Target, a gluconokinase from Sordariomycetes: MPHKISARRPSLDSLSGPTASGKTSIAKYLAETLDLKFVEGDDFHPKSNVEKMSHGEPLTDEDRWDWLQALWEHASLHPKGPGTEHHAITCSALKRQYRDILRESSEHAGDLRVHFLLLDAPEELLRERAAARQGHFAGPALVHTQFEIIERPENDEDDVLTVNVDQSVDDVHREALEKVEELLAKDPE

Starting design, a 67-residue minibinder: SERERIIREKQERLERLQRHYAGLLRDVKENPDQMSPDEREAAIEMAGIMQFLQVRIERRILELEAQ

Predicted complex (target, then binder):
């Protein structure tokens, strides 16, 4: 079975999950294993653009043009394999509204397909991980807040699969790979 | 024509996406106490991805207009 994703339409694989769930590690593993282009969610823009957006300032056409040309080449426009461009992205698409916006927009963005992986763990496990890393009580309280904002997939969201992160790193990576391949197999050719 | 119809559909989607983008930025700027730090980070990340999709849709419209 080939490592690479077969010739298909471009896709954007969104990984979501609370703090301490390992989003970046899993996204890097998927990108390396599937020969995808990895993009951090906050790396879609240079730091100056992120700073503008963090203050609520819209981007100008100059901000968009040079950066978006580079991003287009980096993220989607130059496939290295047969006919598909797939990107692994860390993204906090925690809310159903965000997933709906991505779904609706991607169809009009040149047949871009969007798939969602939600990293799942018992809240207590993530609280323990946060406490161990910081040695500080505030970390566990932040995990609870994150669980309150997560909107889990509804019954009609068959493009959202979960990955259990309460496993060894190797098993988490293996499950994540299987789930991405399952999502890609659902795409029409 | 069908091409003109497709262009109008993409323009309508682009406008909707732009409104979502502007709404997120407004919430980040004007409602800092109504967002937890994690919600704020998610909104900023989502705004960046919305901008990426806006550019792809804009390009697609331009390509169709050039045909």
């Amino acid at each position: 079975m080939p490592h690479k994703i077969s010739a298909r339409r471009p896709s954007l694989d969104s990984l979501s999950g609370p703090t301490a769930s390992g989003k970046t590690s899993i996204a890097k593993y998927l990108a390396e294993t599937l020969d995808l282009k990895f993009v951090e969610g906050d790396d879609f823009h240079p730091k100056s653009n992120v700073e503008k957006m963090s203050h609520g300032e819209p981007l100008t056409d100059e901000d968009r043009w040079d950066w978006l040309q580079a991003l287009w080449e980096h993220a989607s426009l130059h496939p290295k394999g047969p006919g598909t461009e797939h990107h692994a992205i860390t993204c906090s698409a925690l809310k159903r509204q965000y997933r709906d916006i991505l779904r609706e927009s991607s169809e009009h963005a040149g047949d871009l397909r969007v798939h969602f992986l939600l990293l799942d763990a018992p809240e207590e496990l993530l609280r323990e991980r946060a406490a161990a890393r910081q040695g500080h009580f505030a970390g566990p309280a932040l995990v609870h807040t994150q669980f309150e904002i997560i909107e889990r997939p509804e019954n009609d969201e068959d493009d959202v699969l979960t990955v259990n992160v309460d496993q060894s790193v190797d098993d988490v990576h293996r499950e994540a790979l299987e789930k991405v391949e399952e999502l890609l197999a659902k795409d029409p050719e | 024509s069908e091409r003109e119809r497709i262009i109008r559909e993409k323009q309508e989607r682009l406008e909707r996406l732009q409104r979502h983008y502007a709404g997120l930025l407004r919430d980040v700027k004007e409602n800092p106490d109504q967002m937890s730090p994690d919600e704020r980070e998610a909104a900023i990340e989502m705004a960046g991805i919305m901008q990426f999709l806006q550019v792809r849709i804009e390009r697609r419209i331009l390509e169709l207009e050039a045909q």

The binder began with two helices against the target. Its first lay along the target helix carrying I101, E104, S105 and H108, while its second reached the target's Y98, L102, the loop at C91 and S92, and the region around F44. All structures and outcomes here came from structure prediction, and no binding was measured. Each trial made swaps in the binder and was compared with the parent sequence, meaning the best design up to that point.

Trial 1 swapped E to L at position 45 and V to D at position 55, and was predicted to bind more weakly. E45 had hydrogen-bonded to the target's S92, and V55 had rested against the target's L68. Removing a polar anchor or putting a charge beside a leucine could each have hurt, but the variant could not be placed reliably, so its contacts were unknown.

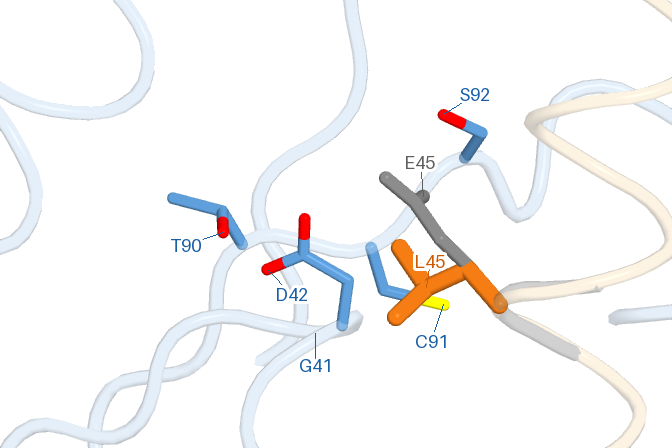
E to L at position 45, laid onto the parent's pose near target D42, C91 and S92, with the old side chain gray, the new one orange and target residues blue. Dashes in these pictures mark polar contacts in a single prediction; the discussion ignores those that don't recur across predictions.

Trial 2, M to Q at position 50 with R to E at position 59, was also predicted to bind more weakly. M50 had covered the target's I101, whereas R59 had only grazed the target's W72. Lost hydrophobic contact was a plausible cause, though the pose was again too uncertain to tell.

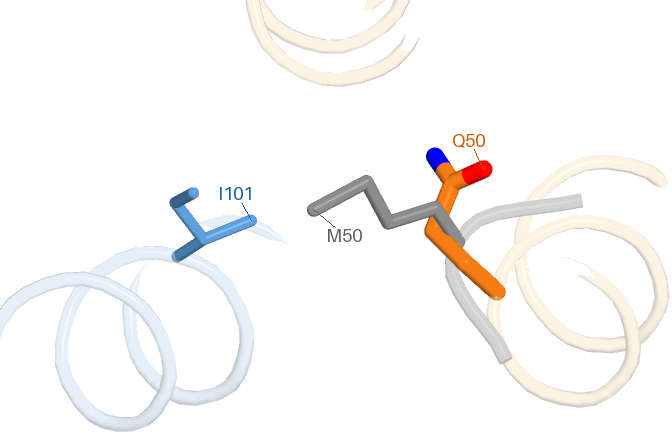
M to Q at position 50, laid onto the parent's pose beside target I101.

With R to F at position 13, trial 3 was predicted to bind much more tightly. This first-helix arginine had formed a salt bridge with the target's E104 and leaned on its H108. Phenylalanine gave up the charge pair and lay across target E104, S105 and H108, suggesting that a flat, rigid ring suited this helix surface better than a flexible, charged chain. The variant became the parent sequence.

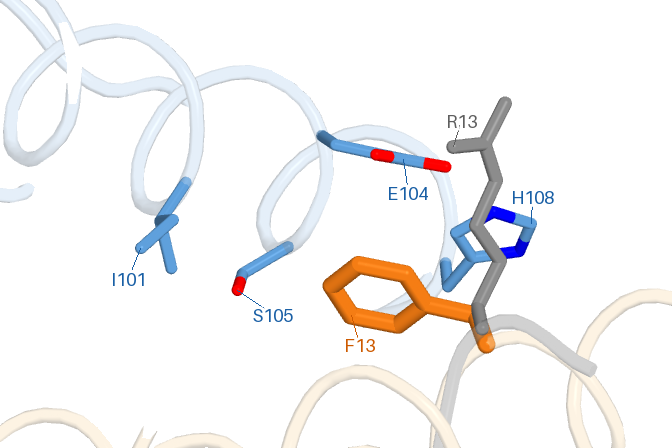
R to F at position 13, with target I101, E104, S105 and H108.

Trial 4 combined L to I at position 17 with L to V at position 24 and was predicted to bind more weakly. I17 sat more firmly on the target's I101 than leucine had, but the shorter V24 lost its hold on the target's Y98. Both new residues also branch near the backbone, which helices tolerate less well, so either swap could have contributed.

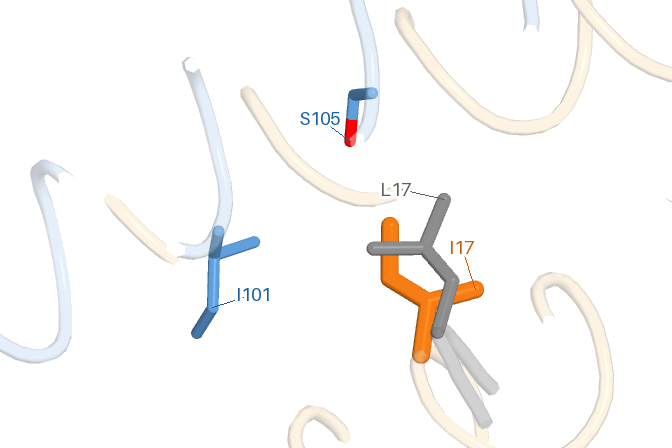
L to I at position 17, with target I101 and S105.

In trial 5, A to S at position 42 and F to W at position 52 left predicted binding about the same. S42 added a hydrogen bond to the backbone of target S92. W52 stayed against target F44 and exchanged target W67 for L12 and L112. These contacts brought no clear net benefit, and neither swap was kept.

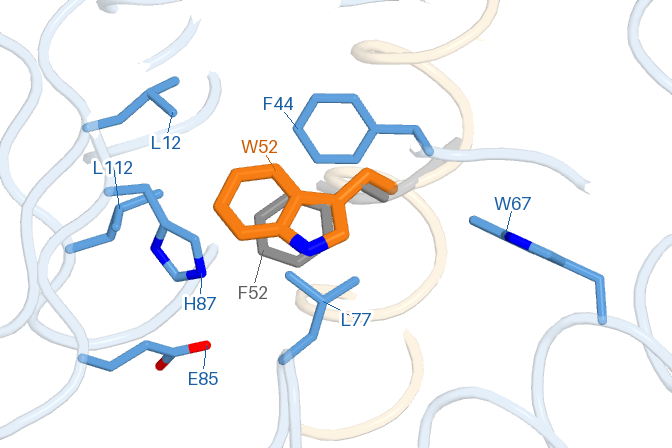
F to W at position 52, with target L12, F44, W67 and L112.

Trial 6 changed I to N at position 57, and the variant was predicted to bind more weakly. Isoleucine had nestled against the target's H108 and A109, while asparagine found no steady partner. The binder's K10 also lost its grip on target H108, so a nonpolar side chain at 57 probably helped seat this end of the binder.

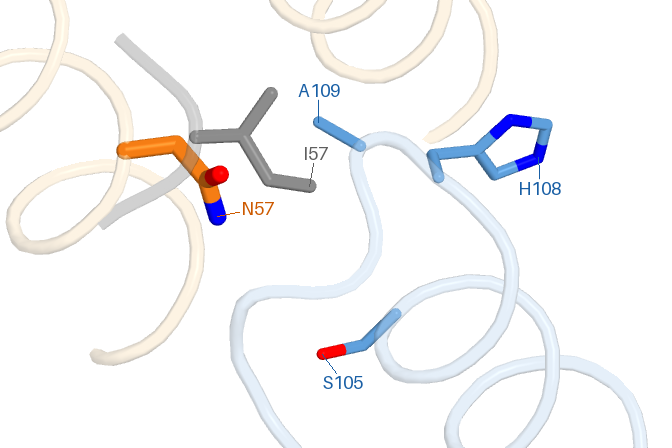
I to N at position 57, with target S105, H108 and A109.

Trial 7 paired D to G at position 38 with L to F at position 53 and was predicted to bind more tightly. D38 had hydrogen-bonded to target Q146, whereas G38 used its backbone to bond to target T145. L53 had rested on target S105, and the larger F53 also reached target L12, L102, S106 and A109, apparently filling a mostly nonpolar hollow. The binder shifted too, bringing its L25 onto target W65 and its R40 against target D61. Neither swap was tested alone, and both entered the parent sequence.

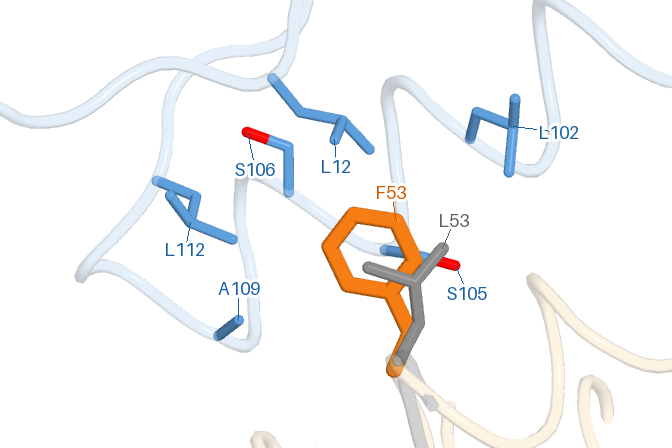
L to F at position 53, with target L12, L102, S105, S106, A109 and L112.

Predicted binding was essentially unchanged by trial 8, I to L at position 44. Isoleucine had touched the target's R64, W65 and L68, while leucine met target V50 in a shifted pose. The contacts did not explain why the two arrangements fared alike, and I44 stayed.

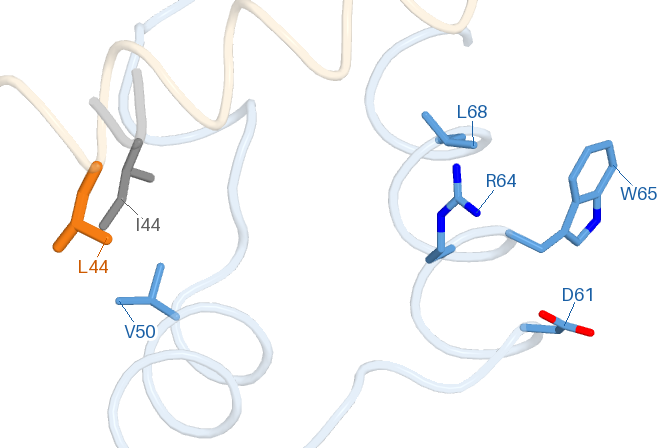
I to L at position 44, with target V50, R64, W65 and L68.

Trial 9, the reversal F to R at position 13, was predicted to bind more weakly. The salt bridge to target E104 returned, but close contact with target S105 disappeared. Phenylalanine was thus preferred over arginine in two different backgrounds.

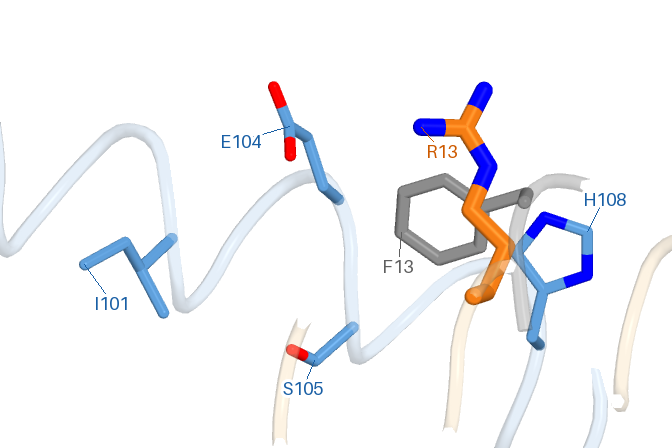
F to R at position 13, with target E104, S105 and H108.

Trial 10 introduced E to Y at position 9 and Q to Y at position 51, with little change in predicted binding. Both original residues had merely brushed the target. Y9 now leaned on target H108 and Y51 on target E73, perhaps too peripherally to matter, and neither was retained.

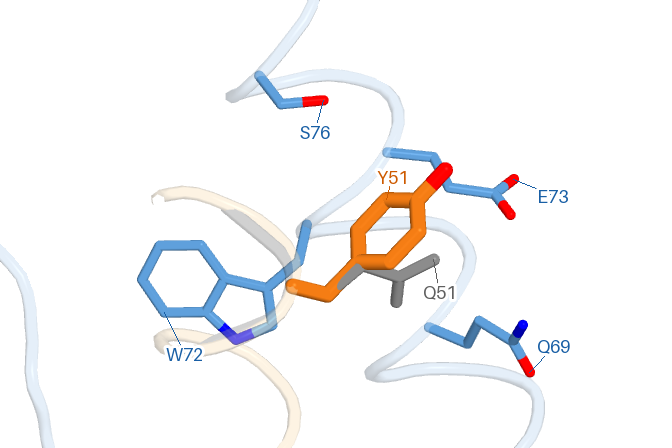
Q to Y at position 51, with target Q69, W72, E73 and S76.

Carrying F to K at position 13 and A to L at position 42, trial 11 was predicted to bind much more weakly. K13 touched the same residues as the ring and added a salt bridge to target E104. Where A42 had made only light contact, L42 pressed on target S92, K95, Y98 and I149. The binder moved, losing contacts with target W65 and D61. Loss of the ring, crowding at 42, or both may have been responsible.

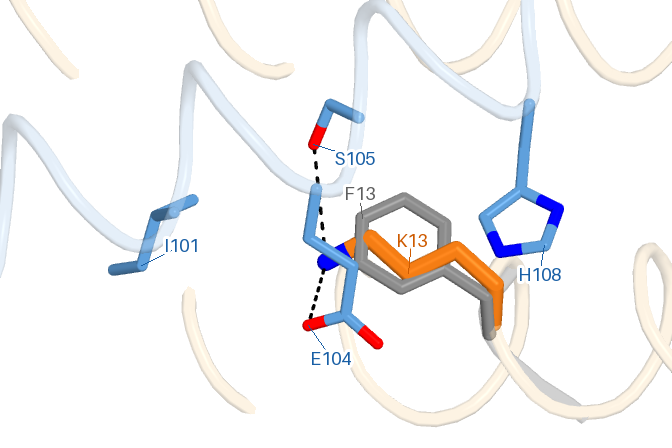
F to K at position 13 near target E104, S105 and H108, with the old binder laid onto the new pose.

Trial 12, I to Y at position 44, was predicted to bind about as tightly as the parent sequence. Tyrosine kept contact with target R64 and hydrogen-bonded to target D61, but left target W65 and L68. The polar gains may have offset the nonpolar losses, and the swap was dropped.

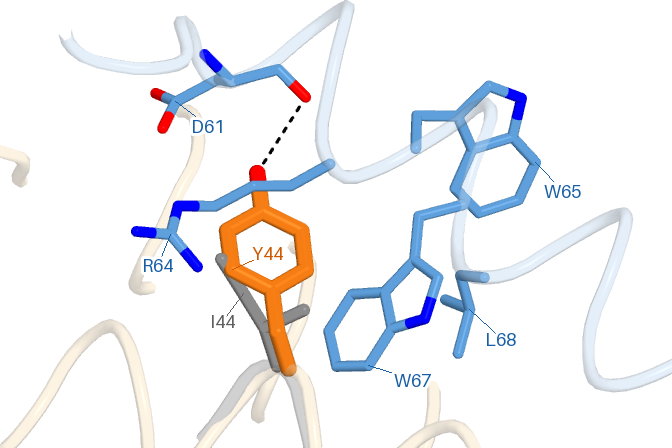
I to Y at position 44, with target D61, R64, W65 and L68.

In trial 13, F to K at position 13 and A to L at position 47 gave a design predicted to bind far more weakly. Of the ring's partners, K13 retained only target H108. A47 had sat against target W65, but L47 met target M53 in a displaced pose. Leucine may have been too bulky for that spot, although its effect could not be separated from losing F13.

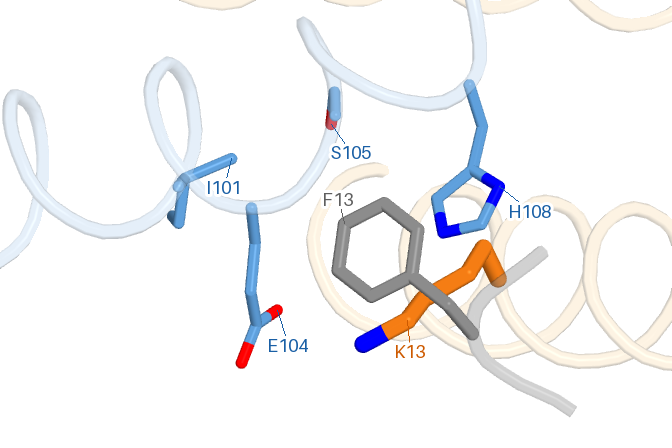
F to K at position 13, with target I101, E104, S105 and H108.

Trial 14 made F to V at position 13 and M to W at position 46, and was predicted to bind more weakly. V13 no longer reached target S105. W46 kept methionine's contacts with target Y98 and L102 but traded target I101 for C91. Once more the binder shifted and lost contacts with target W65 and D61, and either swap could have been the cause.

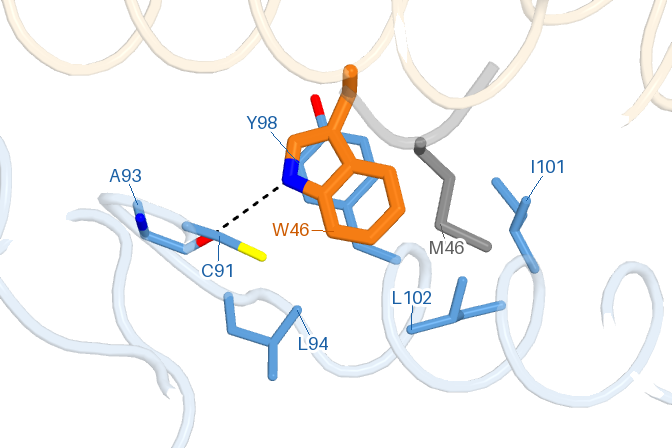
M to W at position 46, with target C91, Y98, I101 and L102.

Trial 15, L to K at position 25 plus E to Q at position 41, was predicted to bind more tightly. K25 stayed on target W65, where a lysine can lay its hydrocarbon chain and positive charge against the ring. E41 had formed a salt bridge with target R64, whereas Q41 only skimmed target T19, S92, L142 and Q146. Both swaps made the binder less negative, possibly helping near the target's acidic D61 and E62, but the contacts offered no clear explanation. Both were carried forward.

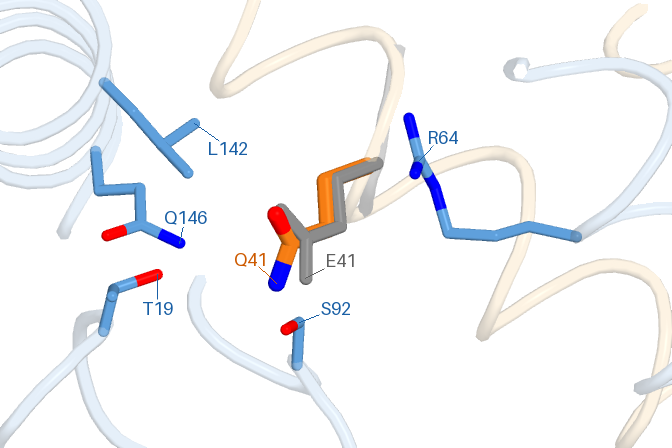
E to Q at position 41, with target T19, R64, S92, L142 and Q146.

For trial 16, R to T at position 40 and A to Q at position 42 made no appreciable difference to predicted binding. T40 still touched target D61 but lacked arginine's salt bridge. Q42 hydrogen-bonded to the backbone of target L94 and K95 and lay against target Y98 and I149, which may have compensated. The parent sequence stood.

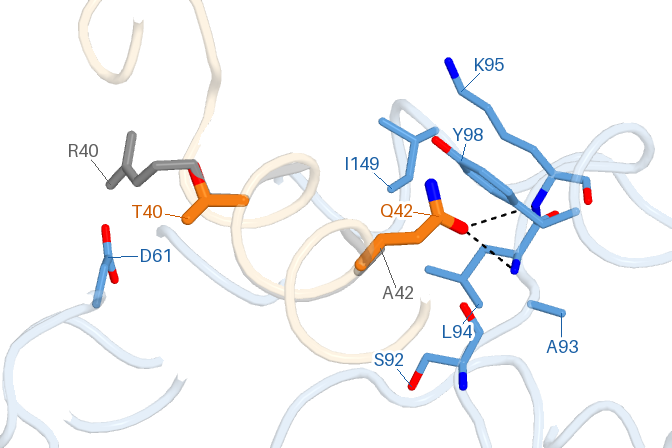
R to T at position 40 and A to Q at position 42, with target D61, L94, K95, Y98 and I149.

The best design overall came from trial 15: SERERIIREKQEFLERLQRHYAGLKRDVKENPDQMSPGERQAAIEMAGIMQFFQVRIERRILELEAQ

It differed from the start by carrying F13, K25, G38, Q41 and F53, and was predicted to bind much more tightly, with a confidently modelled interface.

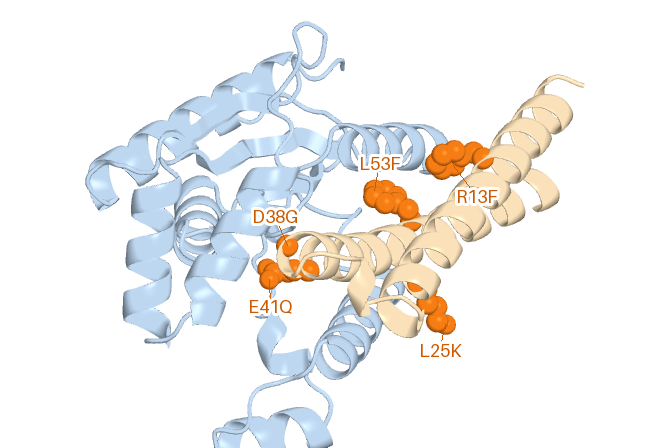
The final complex, with the target pale blue, the binder pale orange and side chains that differ from the start as orange spheres.

The predictions most clearly favored phenylalanine at binder position 13, across target E104, S105 and H108, and a nonpolar residue at 57, against target H108 and A109. They also favored two pairs: an aromatic at 53 with glycine at 38, and lysine at 25 with neutral glutamine at 41. In the final model, the binder's nonpolar L24, M46, I49 and M50 covered the target's Y98, I101 and L102, its E45 hydrogen-bonded to target S92, and its Y21, K25, V28 and small A47 gathered around target W65.

Position 44 tolerated leucine or tyrosine, and paired swaps at 9 and 51, 42 and 52, or 40 and 42 made new contacts without predicted gain. The predictions argued against trading the ring at 13 for a salt bridge or making 57 polar. Less certainly, since these swaps came in pairs, they disfavored leucine at 42 or 47, tryptophan at 46, a shorter side chain at 24, and removing either the polar group at 45 or the nonpolar contacts at 50 and 55.